# Tuning a minibinder against phosphopantetheine adenylyltransferase

Let's begin with an arginine. It sits on a helix of phosphopantetheine adenylyltransferase from Eubacteriales, an enzyme of coenzyme A biosynthesis, and places a positive charge beside a largely hydrophobic patch and an exposed strand edge. That surface is the target for our 63-residue minibinder. Every structure and binding effect we discuss is a computational prediction, with no laboratory measurement behind it.

The target: MKTAIYPGSFDPVTLGHINIIKRAAVAFDKVIVCVMVNSEKNGGLFTPEERIDLMRKSIQVSNVEFDVNYGLVAEYAKAKGARVLVKGLRAVSDFEQEVQMAMINSKINPDLDTVFFPSSEKYTYLSSSVAKELARYHANLDEFLPREIIDDVKNKLEIRSDECDGRQR

The starting binder: MRKILVAVELENGRFVIFDLDGNVVDIIGDPVEKDEEGFVDPEKADPKIVREARRKFERVIRR

In silico complex, binder last:
Amino acid sequence: MKTAIYPGSFDPVTLGHINIIKRAAVAFDKVIVCVMVNSEKNGGLFTPEERIDLMRKSIQVSNVEFDVNYGLVAEYAKAKGARVLVKGLRAVSDFEQEVQMAMINSKINPDLDTVFFPSSEKYTYLSSSVAKELARYHANLDEFLPREIIDDVKNKLEIRSDECDGRQR
Amino acid sequence: MRKILVAVELENGRFVIFDLDGNVVDIIGDPVEKDEEGFVDPEKADPKIVREARRKFERVIRR
Repeated sequence: MKTAIYPGSFDPVTLGHINIIKRAAVAFDKVIVCVMVNSEKNGGLFTPEERIDLMRKSIQVSNVEFDVNYGLVAEYAKAKGARVLVKGLRAVSDFEQEVQMAMINSKINPDLDTVFFPSSEKYTYLSSSVAKELARYHANLDEFLPREIIDDVKNKLEIRSDECDGRQR
Repeated sequence: MRKILVAVELENGRFVIFDLDGNVVDIIGDPVEKDEEGFVDPEKADPKIVREARRKFERVIRR
């Protein structure tokens, strides 16, 4: 039985992420989609718990689970008995950096393999940051985010805008 | 080198798994025989699907 870890920020999850998750779920017996947090409050749009909730709304695949981790992914994978780390590839320049990280993780956990899944052409330039930027410009998000979370993303960005006004009693 | 792998998806939910040197490490969705080093001989598996997968692998690695 092969358990794979798919680590990321997922802030929020995008259709690009879901594409990778579904392909990994075909390839492996279990996939744990894991929100990786270095600092719980640093710069994220959603809290880790909110990110998990958005993914649960968007992804109903029987062998996919969700979790949060605050430490090294290589140690998390060892603790879960997972031997595979899944990563998506969107651009060539990202690949060299991802290979370097995969080498480091393999040094920490020699039983951990990293498997890269190339992004489909449709999603090769899609990221959470791109999706958030498009939302700020009021673009149609149907091709970038799961329908189930579009309103959550819009509402979260509007609350942030109201905080910048600094006005409310 | 088996620690860093690339999954190349084929039709019908099958994957060919390559290492960075281009050796075939696994074919997911089909039973495969592996040698003592853990590699799959593409000529014994299905050379047409391996050739198609290798073209896609080369675009990922050599771009």

The arginine is the target's Arg23, and it forms a salt bridge with binder Glu9. The binder's first strand runs along the target's, pairing with the backbone of Thr114 and Phe116. We compare each design with the incumbent, the best so far, in which its mutations are made.

## Ile17Leu/Asp26Glu

With Ile17Leu/Asp26Glu, binding is expected to increase over the starting design. Binder Ile17, on the second strand, has no stable contact, whereas leucine just reaches target Val115. On the third strand, the longer glutamate keeps the salt bridge to target Lys2. Binder Ile4 meanwhile loses target Val99. Either mutation could supply the gain, and both go forward in the new incumbent.

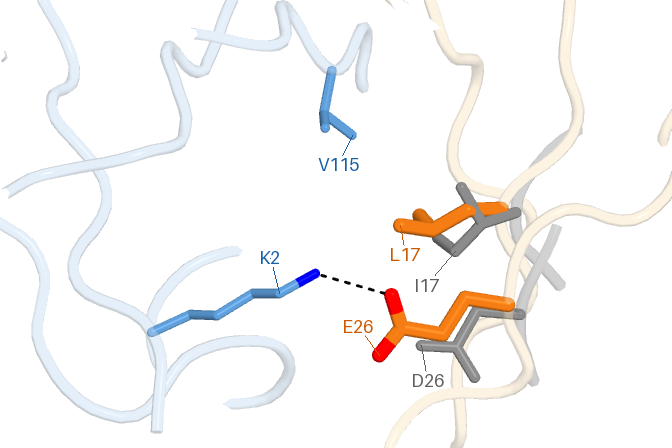
Asp26Glu and Ile17Leu near target Lys2 and Val115, with old side chains gray, new ones orange and target residues blue. Throughout, dashed lines are the polar contacts of just the one model drawn; only those that persist from model to model count as bonds in the text.

## Lys3Leu/Ile4Val

Lys3Leu/Ile4Val is predicted to be unfavorable for binding. Binder Lys3, just before the first strand, makes a salt bridge to target Asp113 and a hydrogen bond to the Pro110 backbone; leucine can make neither. Shortening binder Ile4 keeps target Phe116 but gives up Ala102 and Met103. Both losses may matter, and the incumbent stays.

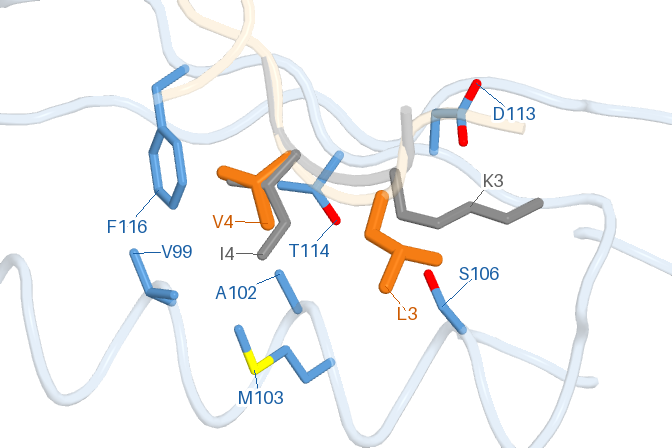
Lys3Leu and Ile4Val with target Ala102, Met103, Ser106, Asp113 and Phe116.

## Ala7Ile/Leu17Tyr/Val60Arg

Predicted affinity for Ala7Ile/Leu17Tyr/Val60Arg falls steeply, and the model finds no reliable placement for the binder. In the incumbent, binder Ala7 pairs with the target's Phe116 backbone and lies against Phe117, Leu17 grazes target Val115, and the helix residue Val60 rests on target Pro118. All three grow, so crowding is plausible, though we cannot locate it.

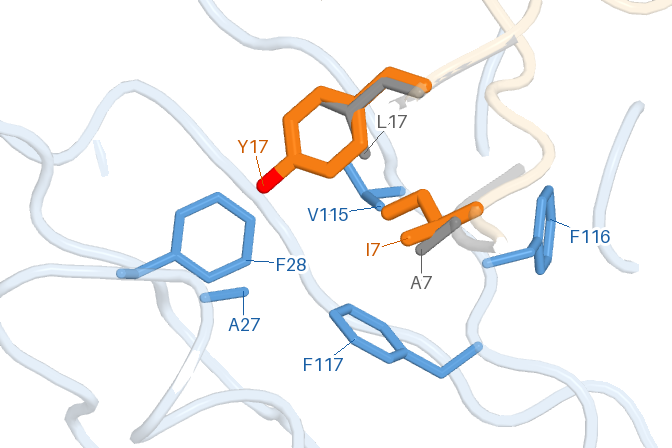
Ala7Ile and Leu17Tyr, laid onto the earlier design's pose, near target Ala27, Phe28, Val115, Phe116 and Phe117.

## Val6Ile/Phe39Tyr

Once we introduce Val6Ile/Phe39Tyr, binding is expected to strengthen. Binder position 6, on the first strand, leans on target Pro118 before and after, and isoleucine may fill that space better while keeping a strand-friendly branched shape. Binder loop position 39 has no lasting contact either way. The contacts don't settle the cause, and this pair joins the incumbent.

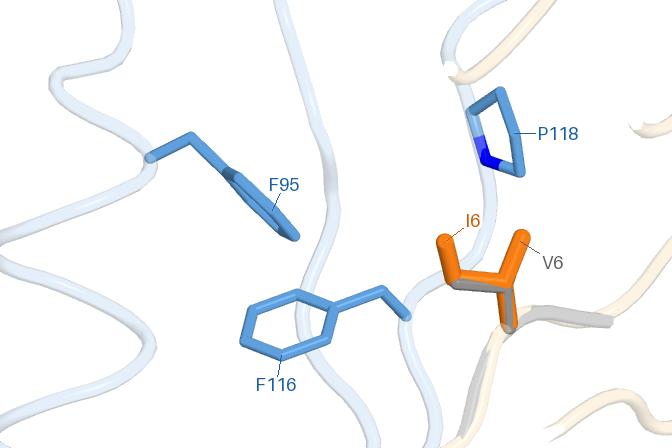
Val6Ile beside target Phe95, Phe116 and Pro118.

## Glu9Lys/Ile28Leu

Glu9Lys/Ile28Leu is computed to be strongly unfavorable, leaving no dependable model of the complex. Lysine puts a positive charge where the binder's glutamate pairs with target Arg23, so repulsion is a natural suspect. But binder Ile28, a loop residue touching target Ala27, changes shape too. We keep the incumbent.

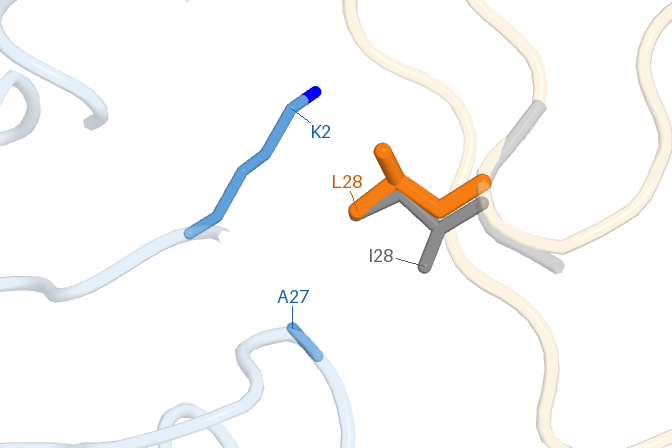
Ile28Leu near target Lys2 and Ala27.

## Pro42Val/Glu58Arg/Val60Ile

Predicted affinity for Pro42Val/Glu58Arg/Val60Ile goes up. Binder positions 42, in a loop, and 58, on the helix, make no consistent contact before or after. Position 60 stays on target Pro118, now with an extra carbon. Snugger packing is possible, as is an effect on the binder's own fold. All three mutations pass into the incumbent.

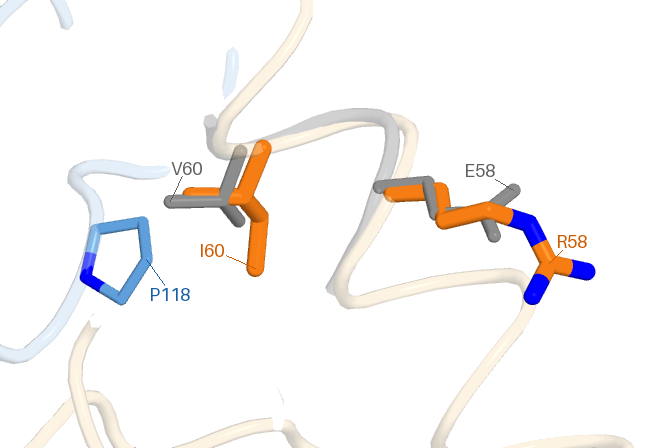
Val60Ile and Glu58Arg with target Pro118.

## Lys3Tyr/Phe15Asn/Glu26Lys

With Lys3Tyr/Phe15Asn/Glu26Lys, binding is expected to drop far below the incumbent's. Binder Tyr3 lies against target Asp113 but cannot form lysine's salt bridge. Binder Phe15, on the second strand, spans target Arg23, Val26, Ala27 and Phe117, while the small, polar asparagine only brushes Arg23 and Phe117. Binder Lys26 loses the pairing with target Lys2. Any of these could be costly.

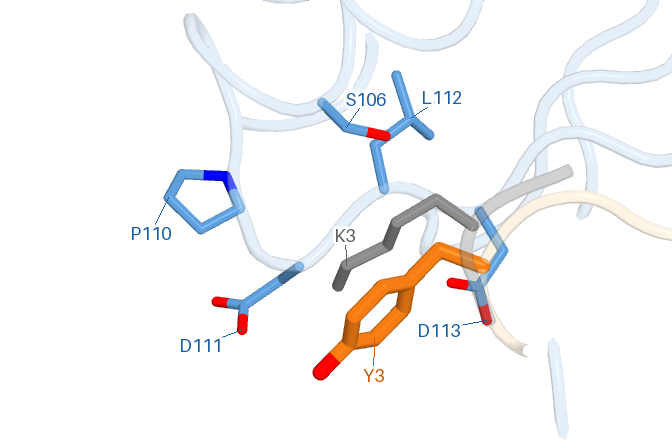
Lys3Tyr beside target Ser106, Pro110, Asp111, Leu112 and Asp113.

## Ile6Leu/Glu26Ile/Ile60Leu

Ile6Leu/Glu26Ile/Ile60Leu is predicted to be very unfavorable. Both binder leucines retain target Pro118, and Leu6 even adds Phe116. The visible loss is at binder position 26, where uncharged isoleucine no longer engages target Lys2. That may explain the result, although the leucines could also fit less well.

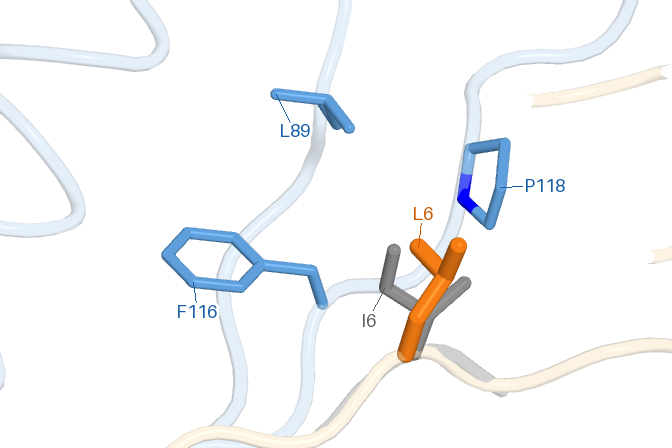
Ile6Leu among target Leu89, Phe116 and Pro118.

## Leu5Ile/Glu9Gln/Phe18Leu

Predicted affinity for Leu5Ile/Glu9Gln/Phe18Leu goes down sharply. Binder Ile5 preserves the strand pairing and the contact with target Val115, and adds Asp113. Glutamine at binder position 9 has glutamate's shape without its charge, and the Arg23 salt bridge fades to a glancing touch. That suggests the charge matters, but shrinking binder Phe18, which has no regular target contact, might also disturb the fold.

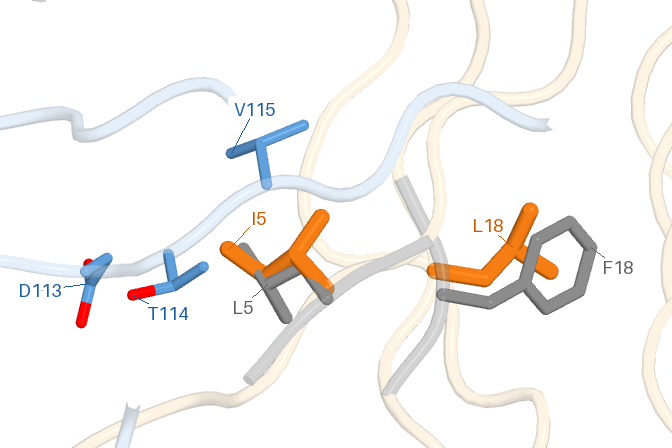
Leu5Ile and Phe18Leu with target Asp113, Thr114 and Val115.

## Lys3Ser/Leu5Val

When we try Lys3Ser/Leu5Val, binding is expected to weaken greatly. Binder Ser3 keeps its backbone bond to target Thr114 but loses Ser106, Pro110 and Asp113. Binder Val5 keeps leucine's partners with a smaller side chain. Notice that the strand pairing survives, so backbone bonds alone seem insufficient.

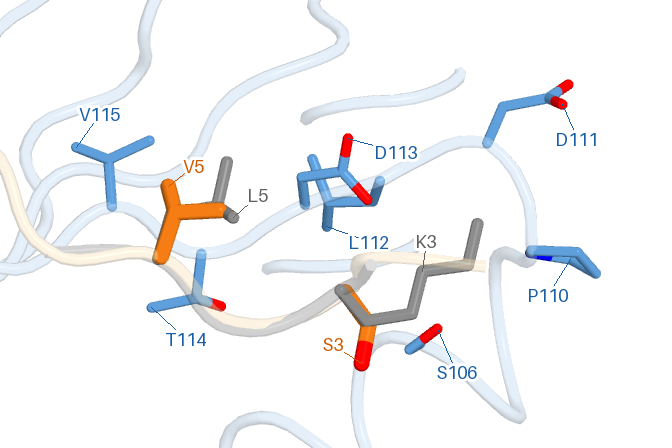
Lys3Ser and Leu5Val along target Ser106 and Pro110 through Val115.

## Leu5Trp/Leu20Ile/Glu26Ile

Leu5Trp/Leu20Ile/Glu26Ile is modelled as highly unfavorable, with no trustworthy bound arrangement. Tryptophan may be too bulky where binder Leu5 meets target Val115 in the paired strand. The design also reshapes binder Leu20, a loop residue now resting on target Phe95, and removes the acid facing target Lys2, so the cause stays open.

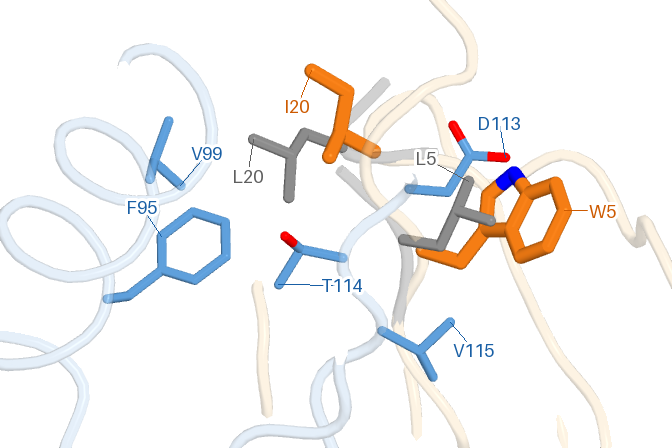
Leu5Trp and Leu20Ile near target Phe95, Val99, Asp113, Thr114 and Val115.

## Phe15Leu/Leu20Pro

Predicted affinity for Phe15Leu/Leu20Pro drops a long way. Binder Leu15 holds target Phe117 but lets go of Arg23, Val26 and Ala27, suggesting that hydrophobicity without the broad ring is not enough. Proline at binder position 20 loses target Phe95 and may constrain the loop. Binder Ile6 and Ile28 also come away from target Pro118 and Ala27, respectively.

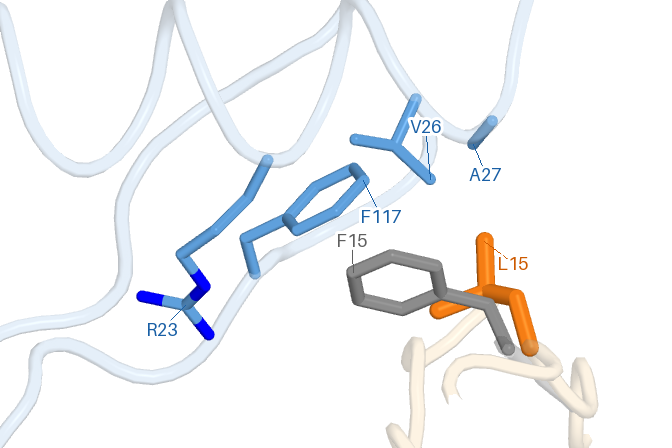
Phe15Leu facing target Arg23, Val26, Ala27 and Phe117.

## Arg2Asn/Gly13Trp

With Arg2Asn/Gly13Trp, binding is expected to decrease relative to the incumbent. Binder position 2 trades a faint touch on target Asp113 for contact with Ser106. On the second strand, Trp13 covers target Arg23 and Val26, where glycine only skims Val26. Yet binder Lys3 loses Ser106, Pro110 and its salt bridge, gaining only a backbone hydrogen bond to Asp113. The new packing apparently fails to compensate.

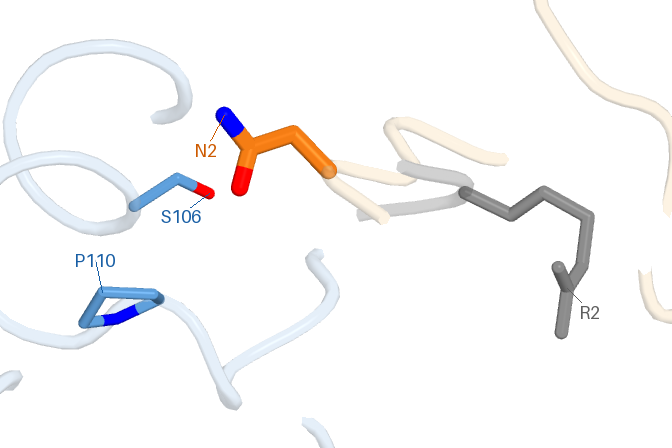
Arg2Asn near target Ser106 and Pro110, with the old binder laid onto the new pose.

## Leu20Asp/Phe57Tyr

Leu20Asp/Phe57Tyr is predicted to be markedly unfavorable. Aspartate abandons binder Leu20's contact with target Phe95, as we might expect of a short, charged group facing a hydrophobic surface. Binder position 57, on the helix, has no persistent target contact with either ring, though the added hydroxyl could affect the fold.

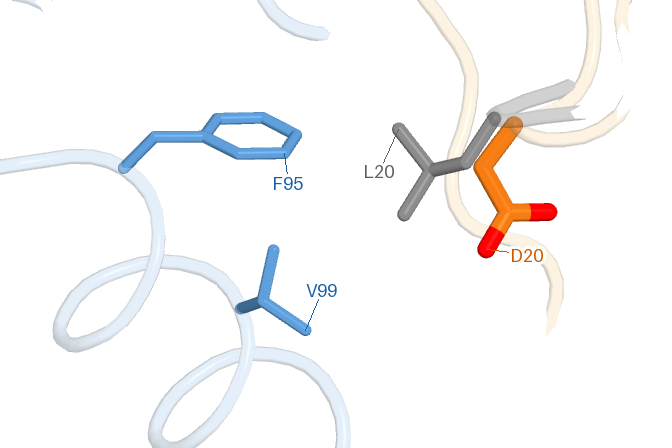
Leu20Asp near target Phe95 and Val99.

## Glu26Ala/Ile60Phe

Predicted affinity for Glu26Ala/Ile60Phe declines steeply. Binder Phe60 keeps target Pro118 and reaches Leu89, but binder Leu20 loses target Phe95, and alanine removes the salt bridge to target Lys2. Once more, losing that bridge accompanies a large setback, though never as the sole change.

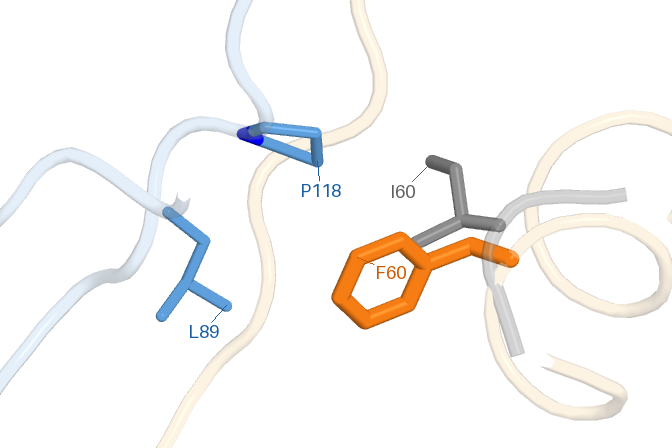
Ile60Phe with target Leu89 and Pro118.

## Leu5Trp/Glu9Lys

For Leu5Trp/Glu9Lys, binding is expected to fall far short of the incumbent's, and the binder cannot be placed with confidence. Each mutation has appeared in another design with the same trouble. Bulk against target Val115 and a like charge facing target Arg23 remain plausible causes, which this pairing cannot separate.

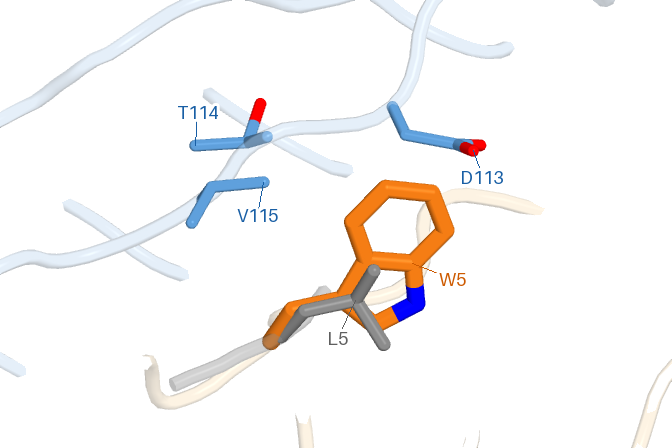
Leu5Trp, laid onto the earlier design's pose, beside target Asp113, Thr114 and Val115.

## Phe15Ala/Arg63Glu

Phe15Ala/Arg63Glu is computed to be strongly unfavorable. Binder Ala15 loses the ring's whole patch, and the binder shifts: its Lys3 releases target Pro110 and Asp113, and its Ile6 leaves Pro118. The binder's terminal position 63 has no stable contact with either charge, so the missing ring is the likelier cause.

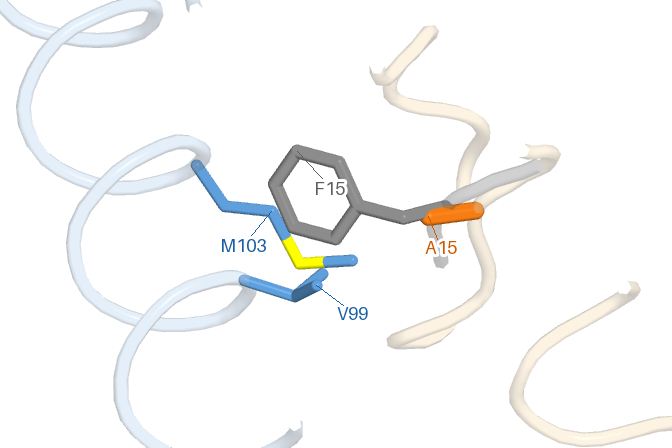
Phe15Ala with target Val99 and Met103, the old binder laid onto the new pose.

## What this target wants

Our best design is the incumbent established by Pro42Val/Glu58Arg/Val60Ile, which also carries Ile17Leu/Asp26Glu and Val6Ile/Phe39Tyr. Its interface is modelled confidently, and its predicted binding is far better than at the start.

Its sequence: MRKILIAVELENGRFVLFDLDGNVVEIIGDPVEKDEEGYVDVEKADPKIVREARRKFRRIIRR

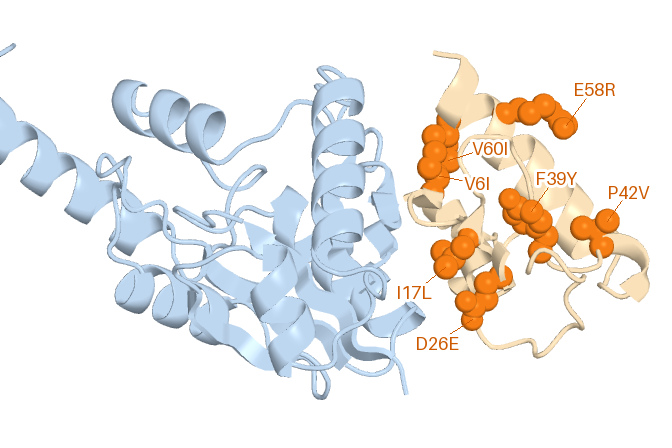
The final complex, with the target pale blue, the binder pale orange and side chains that differ from the start as orange spheres.

Since mutations always come in groups, each preference is an inference. The predictions favor a binder strand whose residues 3, 5 and 7 pair with the target backbone at Thr114 and Phe116. Around it they favor complementary charges: binder Lys3 for target Asp113, Glu9 for Arg23, and an acid at position 26 for Lys2.

They also favor a broad aromatic ring at binder position 15, across target Arg23, Val26, Ala27 and Phe117, and a small alanine at position 7. Elsewhere, medium-sized aliphatic side chains do best: binder Ile4 against target Val99, Ala102 and Phe116, Leu5 and Leu17 on Val115, Leu20 on Phe95, Ile28 on Ala27, and Ile6 and Ile60 on Pro118.

The predictions argue against neutralizing or reversing those charges, shrinking Phe15, putting aspartate or proline at position 20, or forcing bulk into the paired strand. On this target, they favor modest refinements that keep the existing interactions over new contacts gained at their expense.